Reading a binder interface on an SRPBCC family protein, one mutation at a time

The target is an SRPBCC family protein from a Chloroflexota bacterium, and the binder is a minibinder of 64 residues. Here are the two chains, each numbered from its first residue.

Target sequence: MHSAIGIRIEAPPERVIALAGDISRWPELLPHYRRVTVHGHREGRVVAQMVAVRAFGPLPFPVTWRTEQWADTSDPADLRLRFFHVRGVTKSMDVTWHIRARDGGSDVTIEHTFQRGIPLIGRRLLPAFVDRFFTRPIAGRTLATFKQLAEADDIRPTDLSALVGAVDLGHPTDVAANKRAMLDESMDASRK

Starting binder sequence: DDEDDEDEEEMAGLTPEEKKLWRKVSAFLIEKFDKAGDNDDALDNSEMALVFLIVFFLRRKRKR

Predicted structure:
């Protein structure tokens, strides 16, 4: 399965990657992410367990997977946020966010590549089902939420500087505790 | 909006019993994910729950 979904974000690419690149903040920033547990860093990659909830109207459905996550900022015209799923139902999923500067803002595309079967269900059905019911809805909501966050000035510039540094270096720091306190204040202000 | 329309369509055929089962499976998984953190049981349960959901949707479409 190959899948691509994109959105226009009226914010600089540096702001977009600073917000989206710190996955430890995703439960605070994204209502559909219940928990992210960072296990450590390996060769410049964050290793984390992700828990998200896919809602079908009022019916919740939680999912979990383990990912490696890193940033590739070597091309300033195409900032990349990378994920590779190493455990869970979506094991082997390869995810690339392309964050491209355009007209003073960003064109952001999330690409997914996934091929896996479950022997009892039929191998060709799983990727299509995962794409329609989980990958596209979750990624679409994630992009729409980061659009709202990046286009608003709710997050202080010092927070952005700390986030960019953490993404680029991959340091195991106390940044999550500091960000949680700031995010709780910001989330209250942005609630409607 | 297109996603909301698809969700509404997928939900329209669920019986009260099917919704109850869905909520029970989801509550079990949430409890497991909250307690397990990083263990393999949570990952295995997520995989089995997805299989259950696939069968659930396929059975629902056949009943119509």
């Amino acid at each position: 399965m190959h899948s691509a979904i994109g959105i226009r974000i009226e914010a600089p690419p540096e702001r977009v990657i600073a917000l989206a690149g710190d996955i430890s903040r995703w439960p605070e920033l994204l209502p559909h992410y219940r928990r992210v547990t960072v296990h450590g860093h390996r060769e410049g990659r964050v290793v984390a367990q992700m828990v998200a909830v896919r809602a079908f109207g009022p019916l919740p459905f939680p999912v979990t997977w383990r990912t490696e996550q890193w940033a590739d900022t070597s091309d300033p015209a195409d900032l990349r946020l990378r994920f590779f799923h190493v455990r869970g139902v979506t094991k082997s999923m390869d995810v690339t966010w392309h964050i491209r500067a355009r007209d003073g803002g960003s064109d952001v595309t999330i690409e997914h590549t996934f091929q896996r079967g479950i022997p009892l269900i039929g191998r060709r059905l799983l990727p299509a089902f995962v794409d329609r019911f989980f990958t596209r809805p979750i990624a679409g909501r994630t992009l729409a939420t980061f659009k709202q966050l990046a286009e608003a000035d709710d997050i202080r510039p010092t927070d952005l500087s700390a986030l960019v540094g953490a993404v680029d270096l991959g340091h195991p720091t106390d940044v999550a505790a500091n960000k949680r306190a700031m995010l709780d204040e910001s989330m209250d202000a942005s609630r409607k | 909006d297109d996603e909301d329309d698809e969700d509404e369509e997928e939900m329209a055929g669920l019986t009260p019993e099917e919704k109850k089962l869905w909520r029970k499976v989801s509550a079990f998984l949430i409890e497991k994910f909250d307690k397990a953190g990083d263990n393999d049981d949570a990952l295995d349960n997520s995989e089995m729950a997805l299989v259950f959901l696939i069968v659930f949707f396929l059975r629902r479409k056949r009943k119509r």

The structures are computer models, and the binding outcomes are predictions scored from those modelled interfaces; nothing here has been measured.

The site on the target has a greasy middle and a charged rim. Strands and loops supply V51, V53, F56, L59, P60, F61, P62 and V63, while a helix adds L125, F129, F133 and F134. Around them stand arginines, among them R34, R35, R54, R66, R87 and R132. The starting binder meets this surface with three helices. Its W22, L29, I30 and F33 lie along the target's L59 to T64 stretch, L50, L53, I54 and F57 face the phenylalanines, and D7, E10, D34, D40 and E47 form salt bridges with target arginines.

Each mutant below is compared with the incumbent, meaning the best design so far. Try to guess each outcome before reading on.

What happens if I30, in the middle of the binder's second helix, becomes phenylalanine? In the incumbent, here the starting design, I30 sits against the target's P62. The mutant I30→F is predicted to be strongly deleterious, and the incumbent stays. The model finds no placement for the mutant that it can trust, so there are no new contacts to read. A likely reason is size: phenylalanine is bulkier than isoleucine, and this spot may lack room for it.

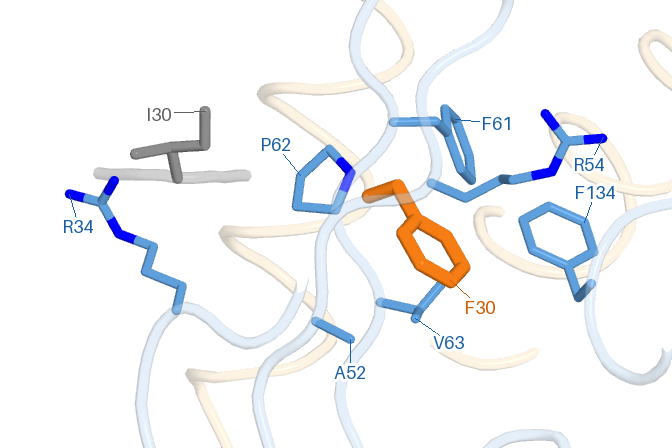
Close-up of I30→F laid onto the earlier design's pose, with the old side chain in gray, the new one in orange and the target's R34, A52, R54, F61, P62, V63 and F134 in blue. Each close-up shows one of several predicted models, with close polar atoms joined by dashes; only those that persist from model to model count as bonds in the text.

Does the third helix mind a change from one greasy side chain to another at L43? This leucine touches the target's T64, W65 and R87, and the mutation is L43→M. Its effect is predicted to be neutral, so the incumbent is kept. M43 still reaches T64 and R87 but leaves W65, and the neighboring S46 loses its hydrogen bond to the backbone of T64. Leucine and methionine are both hydrophobic and similar in size, which probably explains the small effect.

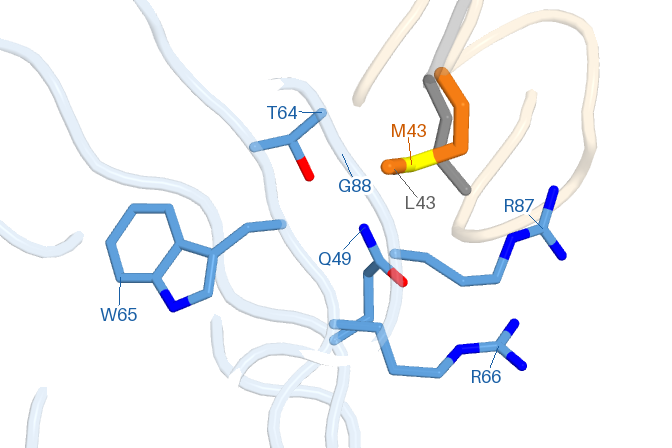
Close-up of L43→M with the target's Q49, T64, W65, R66, R87 and G88.

Now take S46 itself, whose side chain hydrogen-bonds to the backbone of the target's T64. What would S46→L do? The mutant is expected to be a stronger binder, and it becomes the incumbent, so L46 is carried forward. Yet L46 makes no lasting contact with the target, and the serine's hydrogen bond is gone. Elsewhere, binder residue R23 gains P58, S26 gains P62 and I30 gains R34, while W22 lets go of F56 and two other hydrogen bonds disappear. These contacts do not explain the gain.

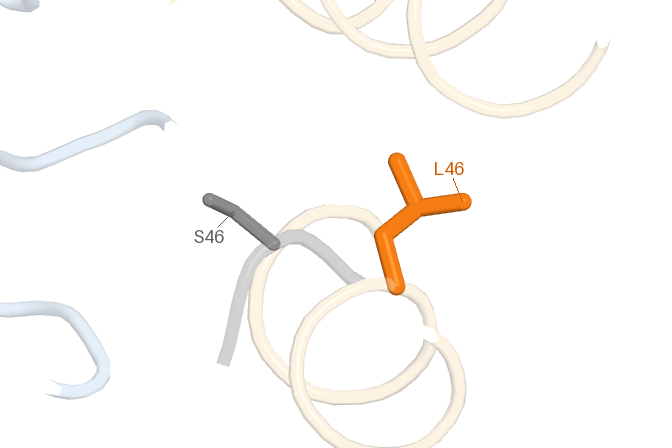
Close-up of S46→L, with the old binder laid onto the new pose and no target residue close enough to be drawn.

Two mutations come together next: W22→F on the second helix and I54→M on the third. W22 lies on the target's L59 and F61 and hydrogen-bonds to the backbone of P60; I54 touches F61, I121 and F129. How does the double mutant fare? Predicted affinity decreases sharply, and the incumbent remains. F22 keeps L59 and F61 but cannot make the tryptophan side chain's hydrogen bond, since its ring is nonpolar. M54 gives up I121 and meets F56, F61, F129 and F134. E47 also loses its salt bridge with the target's R116. The pair leaves open which mutation does the harm.

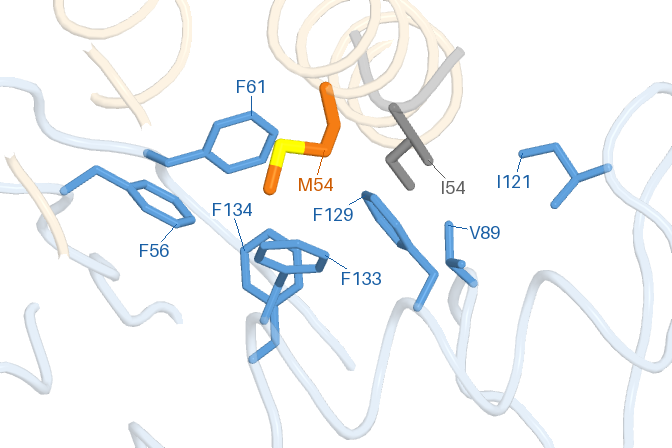
Close-up of I54→M with the target's F56, F61, V89, I121, F129, F133 and F134.

Could the binder do without two of its acidic residues? D34 forms a salt bridge with the target's R34, and E47 forms one with R116 while also hydrogen-bonding to the backbone of V89. The mutant carries D34→W and E47→N. It is predicted to be beneficial, and both mutations join the incumbent. The binder shifts on the surface. W34 now covers R34, V51, V53 and P62, while the side chain of N47 hydrogen-bonds to the backbone of P62 and T64. I30 also gains L59 and F61. A broad aromatic ring suits the greasy patch and a polar amide suits exposed backbone, though the two effects cannot be separated here.

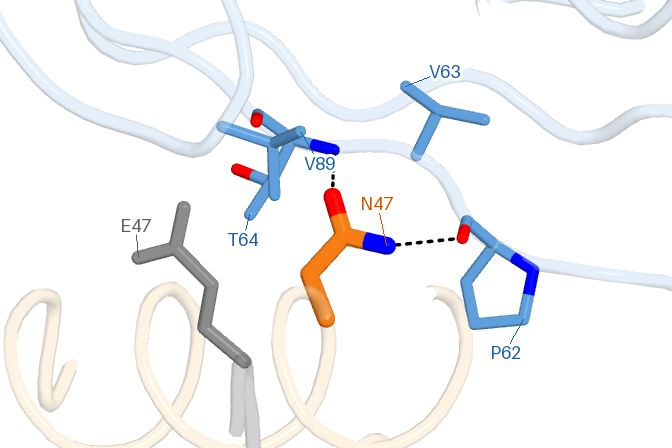
Close-up of E47→N, with the old binder laid onto the new pose and the target's P62, V63, T64 and V89.

What if a side chain on the third helix is shortened while another near its end turns polar? The mutations are L50→V and L58→H. L50 rests against the target's F61 and P62, and L58 against F129. The mutant is expected to be a weaker binder, so the incumbent stands. V50 holds F61 but no longer reaches P62, whereas H58 keeps F129 and adds F133. Valine's smaller size may cost some cover, but the histidine could also contribute.

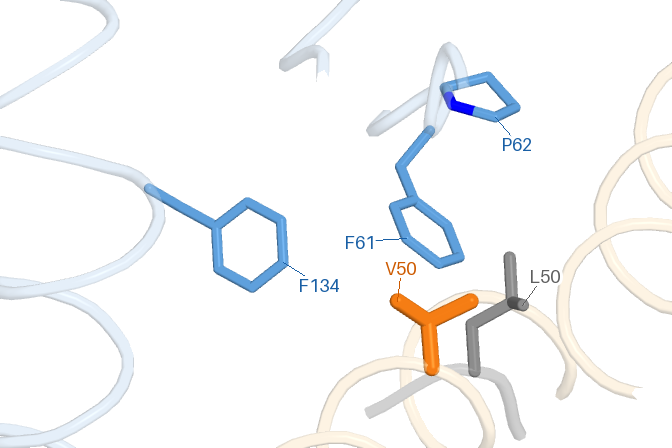
Close-up of L50→V with the target's F61, P62 and F134.

In the shifted pose, I30 touches the target's L59, F61 and P62, and V51 touches V89 and F129. How do I30→F and V51→E behave together? The double mutant is predicted to be strongly deleterious and is set aside. No trustworthy placement emerges, so its contacts cannot be read. Glutamate would bring a charge to a place where valine met nonpolar side chains, and phenylalanine would add bulk at position 30. Either could be responsible.

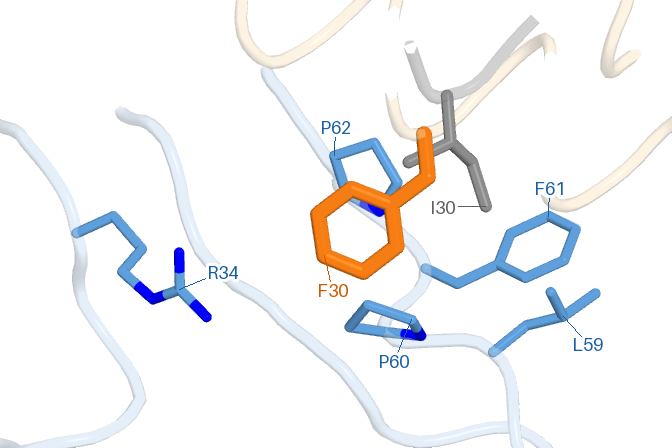
Close-up of I30→F laid onto the earlier design's pose, with the target's R34, L59, P60, F61 and P62.

W22 now lies on the target's F56, L59 and F61, without a hydrogen bond to P60, and L50 still meets F61 and P62. What do W22→F and L50→M do as a pair? Predicted affinity increases, and F22 and M50 enter the incumbent. Both new side chains touch exactly the target residues their predecessors did. The differences lie elsewhere: D7 gains a hydrogen bond to the backbone of G57, E10 reaches F56 and S26 reaches L59, while D40 and D44 lose hydrogen bonds to H39 and Q49. Phenylalanine remains aromatic and methionine remains hydrophobic, which fits the preserved contacts, but the contacts do not show which mutation brings the gain.

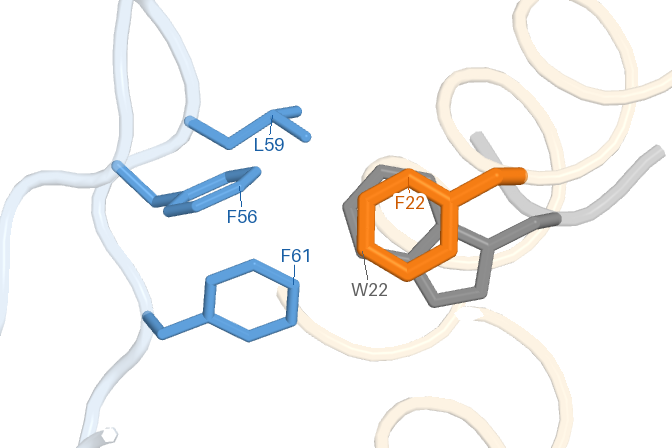
Close-up of W22→F with the target's F56, L59 and F61.

Can a charge be reversed on the first helix? E10 forms a salt bridge with the target's R132 and also touches F56. The mutant combines E10→K with D1→E, at a chain end that has no lasting contact. It is predicted to be neutral, and the incumbent is retained. K10 still touches F56 but now sits near R54 and R132, which carry the same charge, and E1 touches nothing. Like charges should repel, so some loss might be expected; the contacts do not explain why none is predicted.

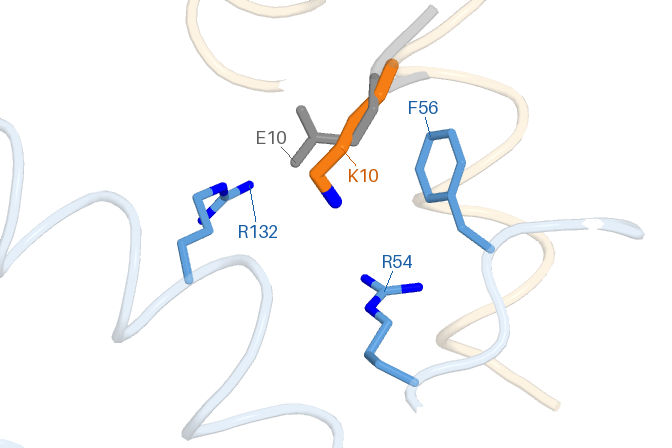
Close-up of E10→K with the target's R54, F56 and R132.

W34 covers the target's R34, V51, V53 and P62. What happens when it returns to aspartate, W34→D, alongside L53→I at a position with no steady contact? The mutant is expected to be a much weaker binder, and the incumbent holds. D34 recovers a salt bridge with R34 but loses V51, V53 and P62. The binder shifts, and I30 loses L59 and F61, although I53 picks up F61. A small charged side chain probably cannot replace the tryptophan's greasy cover, but L53→I may share the blame.

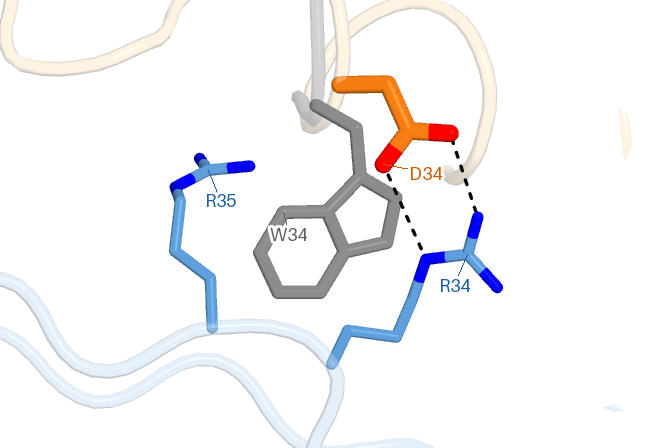
Close-up of W34→D, with the old binder laid onto the new pose and the target's R34 and R35.

In the loop between the second and third helices, D38 forms a salt bridge with the target's R35. What follows from D38→S, paired with D1→M at the contact-free chain end? Predicted affinity decreases, and the incumbent stays. S38 has only a slight contact with R35, and M1 has none. Serine is uncharged and cannot form the salt bridge, a plausible reason for the loss, though the pair does not prove it.

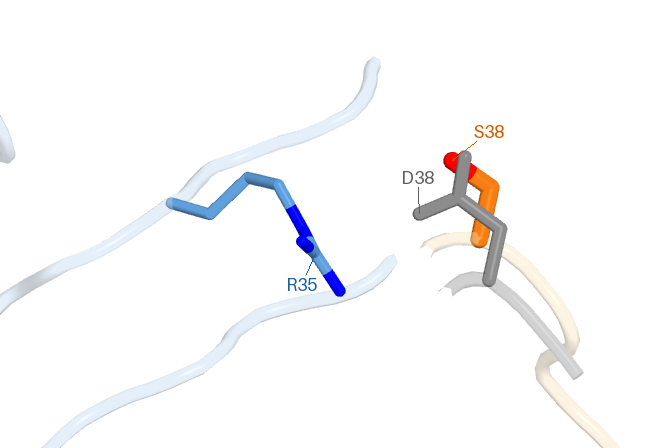
Close-up of D38→S with the target's R35.

The incumbent's I30 now reaches four target residues: L59, P60, F61 and P62. With no other change, what does I30→F do here? It is predicted to be strongly deleterious, and the incumbent is unchanged. This time the mutant has a readable placement: F30 keeps P60 and P62 but loses L59 and F61. M11 and F22 also lose F56, and S26 loses L59. The larger ring seems to fit poorly and to disturb its neighbors.

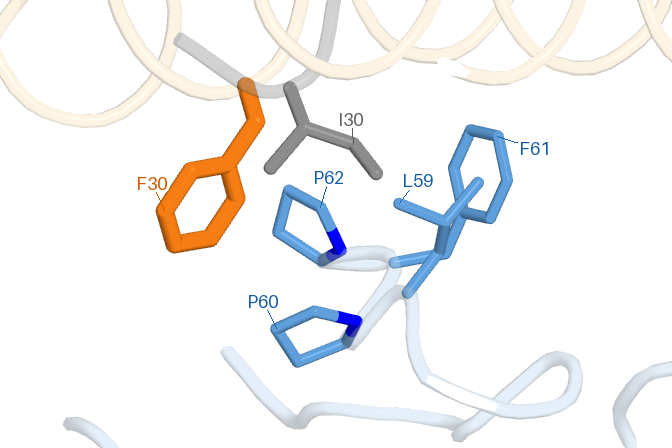
Close-up of I30→F with the target's L59, P60, F61 and P62.

Does the picture change if I30→F comes with F57→Y? I30 has the same four contacts as before, and F57, near the end of the third helix, has no steady contact. The double mutant is expected to be a far weaker binder, so neither mutation is carried forward. F30 touches only P60 and P62, and Y57 touches nothing steadily. M11 loses F56 and W34 loses P62. The bulk of F30 remains the likeliest problem, since that mutation is harmful alone; the tyrosine's own effect stays unknown.

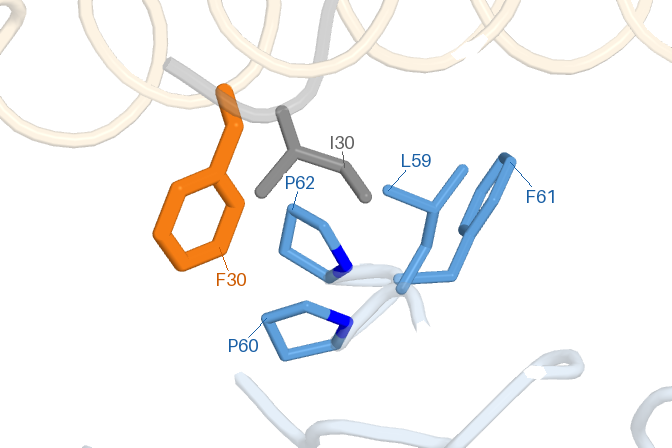
Close-up of I30→F with the target's L59, P60, F61 and P62.

F33 lies against the target's V51, P62 and T64, and L43 has only light contact with R35 and T64. How does the interface respond to F33→L and L43→E together? Predicted affinity falls steeply, and the incumbent survives. The model cannot place this mutant reliably, so no new contacts can be described. Leucine is smaller than phenylalanine and lacks its ring, so it may cover the patch less well, but the added glutamate could matter too.

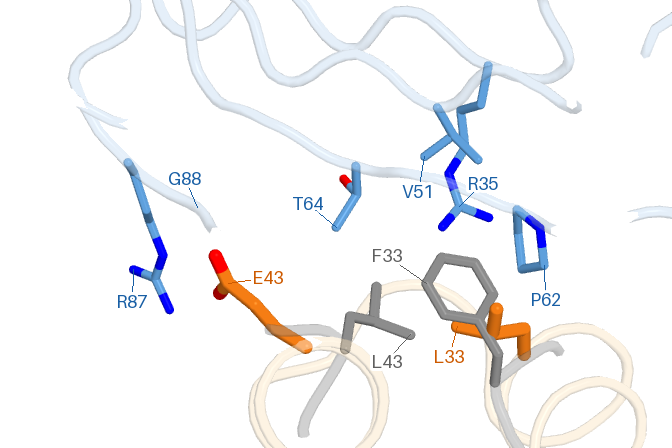
Close-up of F33→L and L43→E laid onto the earlier design's pose, with the target's R35, V51, P62, T64, R87 and G88.

N47 hydrogen-bonds through its side chain to the backbone of the target's P62 and T64, and it also touches V63. Would a greasy residue serve as well? The mutation is N47→L, alone. It is predicted to be strongly deleterious, and N47 stays in the incumbent. L47 does find company, touching V63, T64, V89 and F134, but a leucine side chain cannot hydrogen-bond. Those lost bonds are the likely cost, and the extra greasy contact does not repay it.

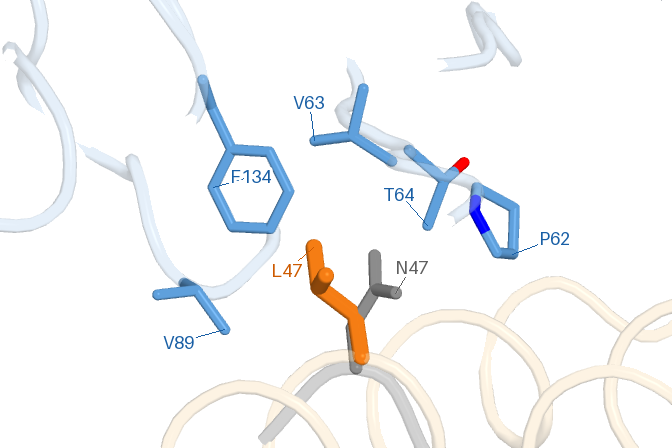
Close-up of N47→L with the target's P62, V63, T64, V89 and F134.

Can residues without steady target contacts still matter? A36, at the end of the second helix, and L53, on the third, both fit that description. The mutant carries A36→G and L53→I. It is expected to be a much weaker binder, and the incumbent is kept. Its placement is unreliable, and because neither original residue touched the target steadily, the contacts do not explain the loss. A change within the binder itself is possible, but the pair does not say which mutation matters.

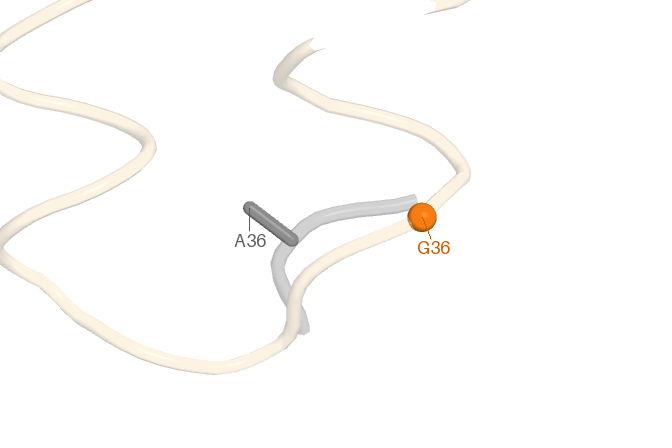
Close-up of A36→G, with no target residue close enough to be drawn.

D7 forms a salt bridge with the target's R54, touches F56 and hydrogen-bonds to the backbone of G57. F22 lies on F56, L59 and F61. What do D7→K and F22→L do together? Predicted affinity drops by a large margin, and the incumbent remains. K7 keeps only a faint contact with G57, L22 keeps only F61, and the binder shifts. E10 moves its salt bridge from R132 to R54. Lysine shares arginine's positive charge and so cannot replace the aspartate, while leucine lacks the aromatic ring; the pair does not divide the loss between them.

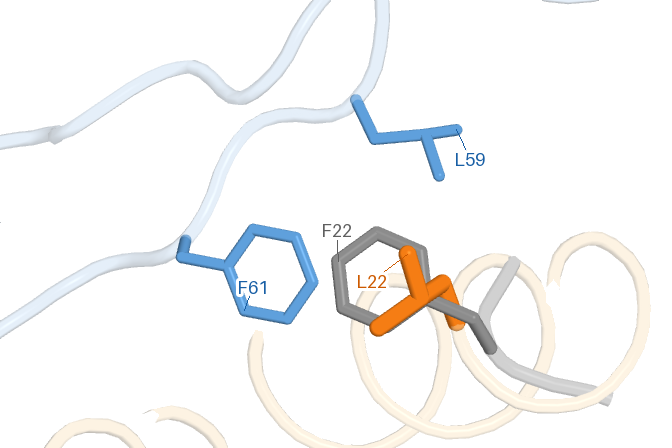
Close-up of F22→L, with the old binder laid onto the new pose and the target's L59 and F61.

On the second helix, S26 touches the target's L59 and F61, and I30 spans L59 to P62. What is the effect of S26→K with I30→F? The double mutant is predicted to be strongly deleterious, and the incumbent is left as it was. K26 hydrogen-bonds to the backbone of F56 and touches its side chain, but loses L59 and F61. F30 holds only P60 and P62. The binder shifts, and D7 loses both its salt bridge with R54 and its bond to G57. The oversized F30 is a sufficient suspect, so the lysine's share cannot be judged.

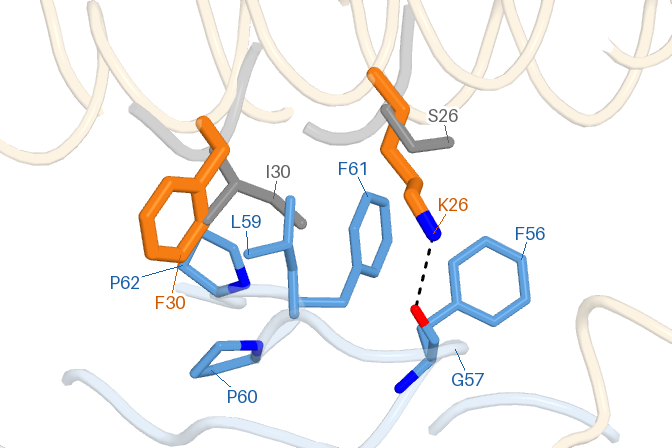
Close-up of I30→F and S26→K with the target's F56, G57, L59, P60, F61 and P62.

That was the last mutant. The overall best design is the incumbent carrying S46→L, D34→W, E47→N, W22→F and L50→M, and it is expected to be a far stronger binder than the starting design.

Final binder sequence: DDEDDEDEEEMAGLTPEEKKLFRKVSAFLIEKFWKAGDNDDALDNLNMAMVFLIVFFLRRKRKR

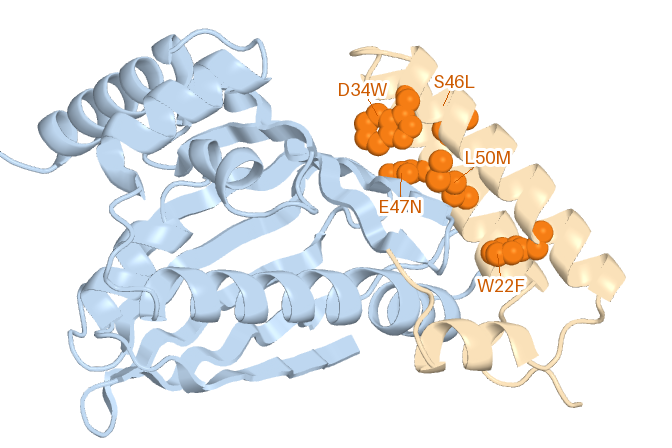
The whole final complex, with the target in pale blue, the binder in pale orange and the side chains that differ from the start shown as orange spheres.

What, then, does this target want from a binder? The predictions favor a greasy center on the second helix. Position 30 is the clearest case: isoleucine fits along L59 to P62, and phenylalanine is strongly harmful every time it appears, including alone. Position 34 favors a broad aromatic residue over V51, V53 and P62, though tryptophan was always exchanged together with another mutation. Phenylalanine looks suitable at 22 and 33, and leucine is doubtful at both, again on the evidence of pairs.

On the third helix, position 47 wants a side chain that can hydrogen-bond to the backbone of P62 and T64; leucine alone there is strongly harmful. Position 50 appears to suit a long hydrophobic residue such as methionine, with valine less promising. V51 faces nonpolar surface, where a glutamate is a risk. Leucine at 46 is favored although its contacts do not show why.

At the rim, acidic residues match the arginines. D7 with R54, D38 with R35, and D40, D41 and D44 with R66 and R87 are worth keeping, though the support from mutants is indirect. E10 tolerates a lysine, so a salt bridge is not equally valuable everywhere. The main things to avoid are extra bulk at 30, loss of the hydrogen-bonding side chain at 47, and giving up greasy cover at 34 merely to regain a salt bridge.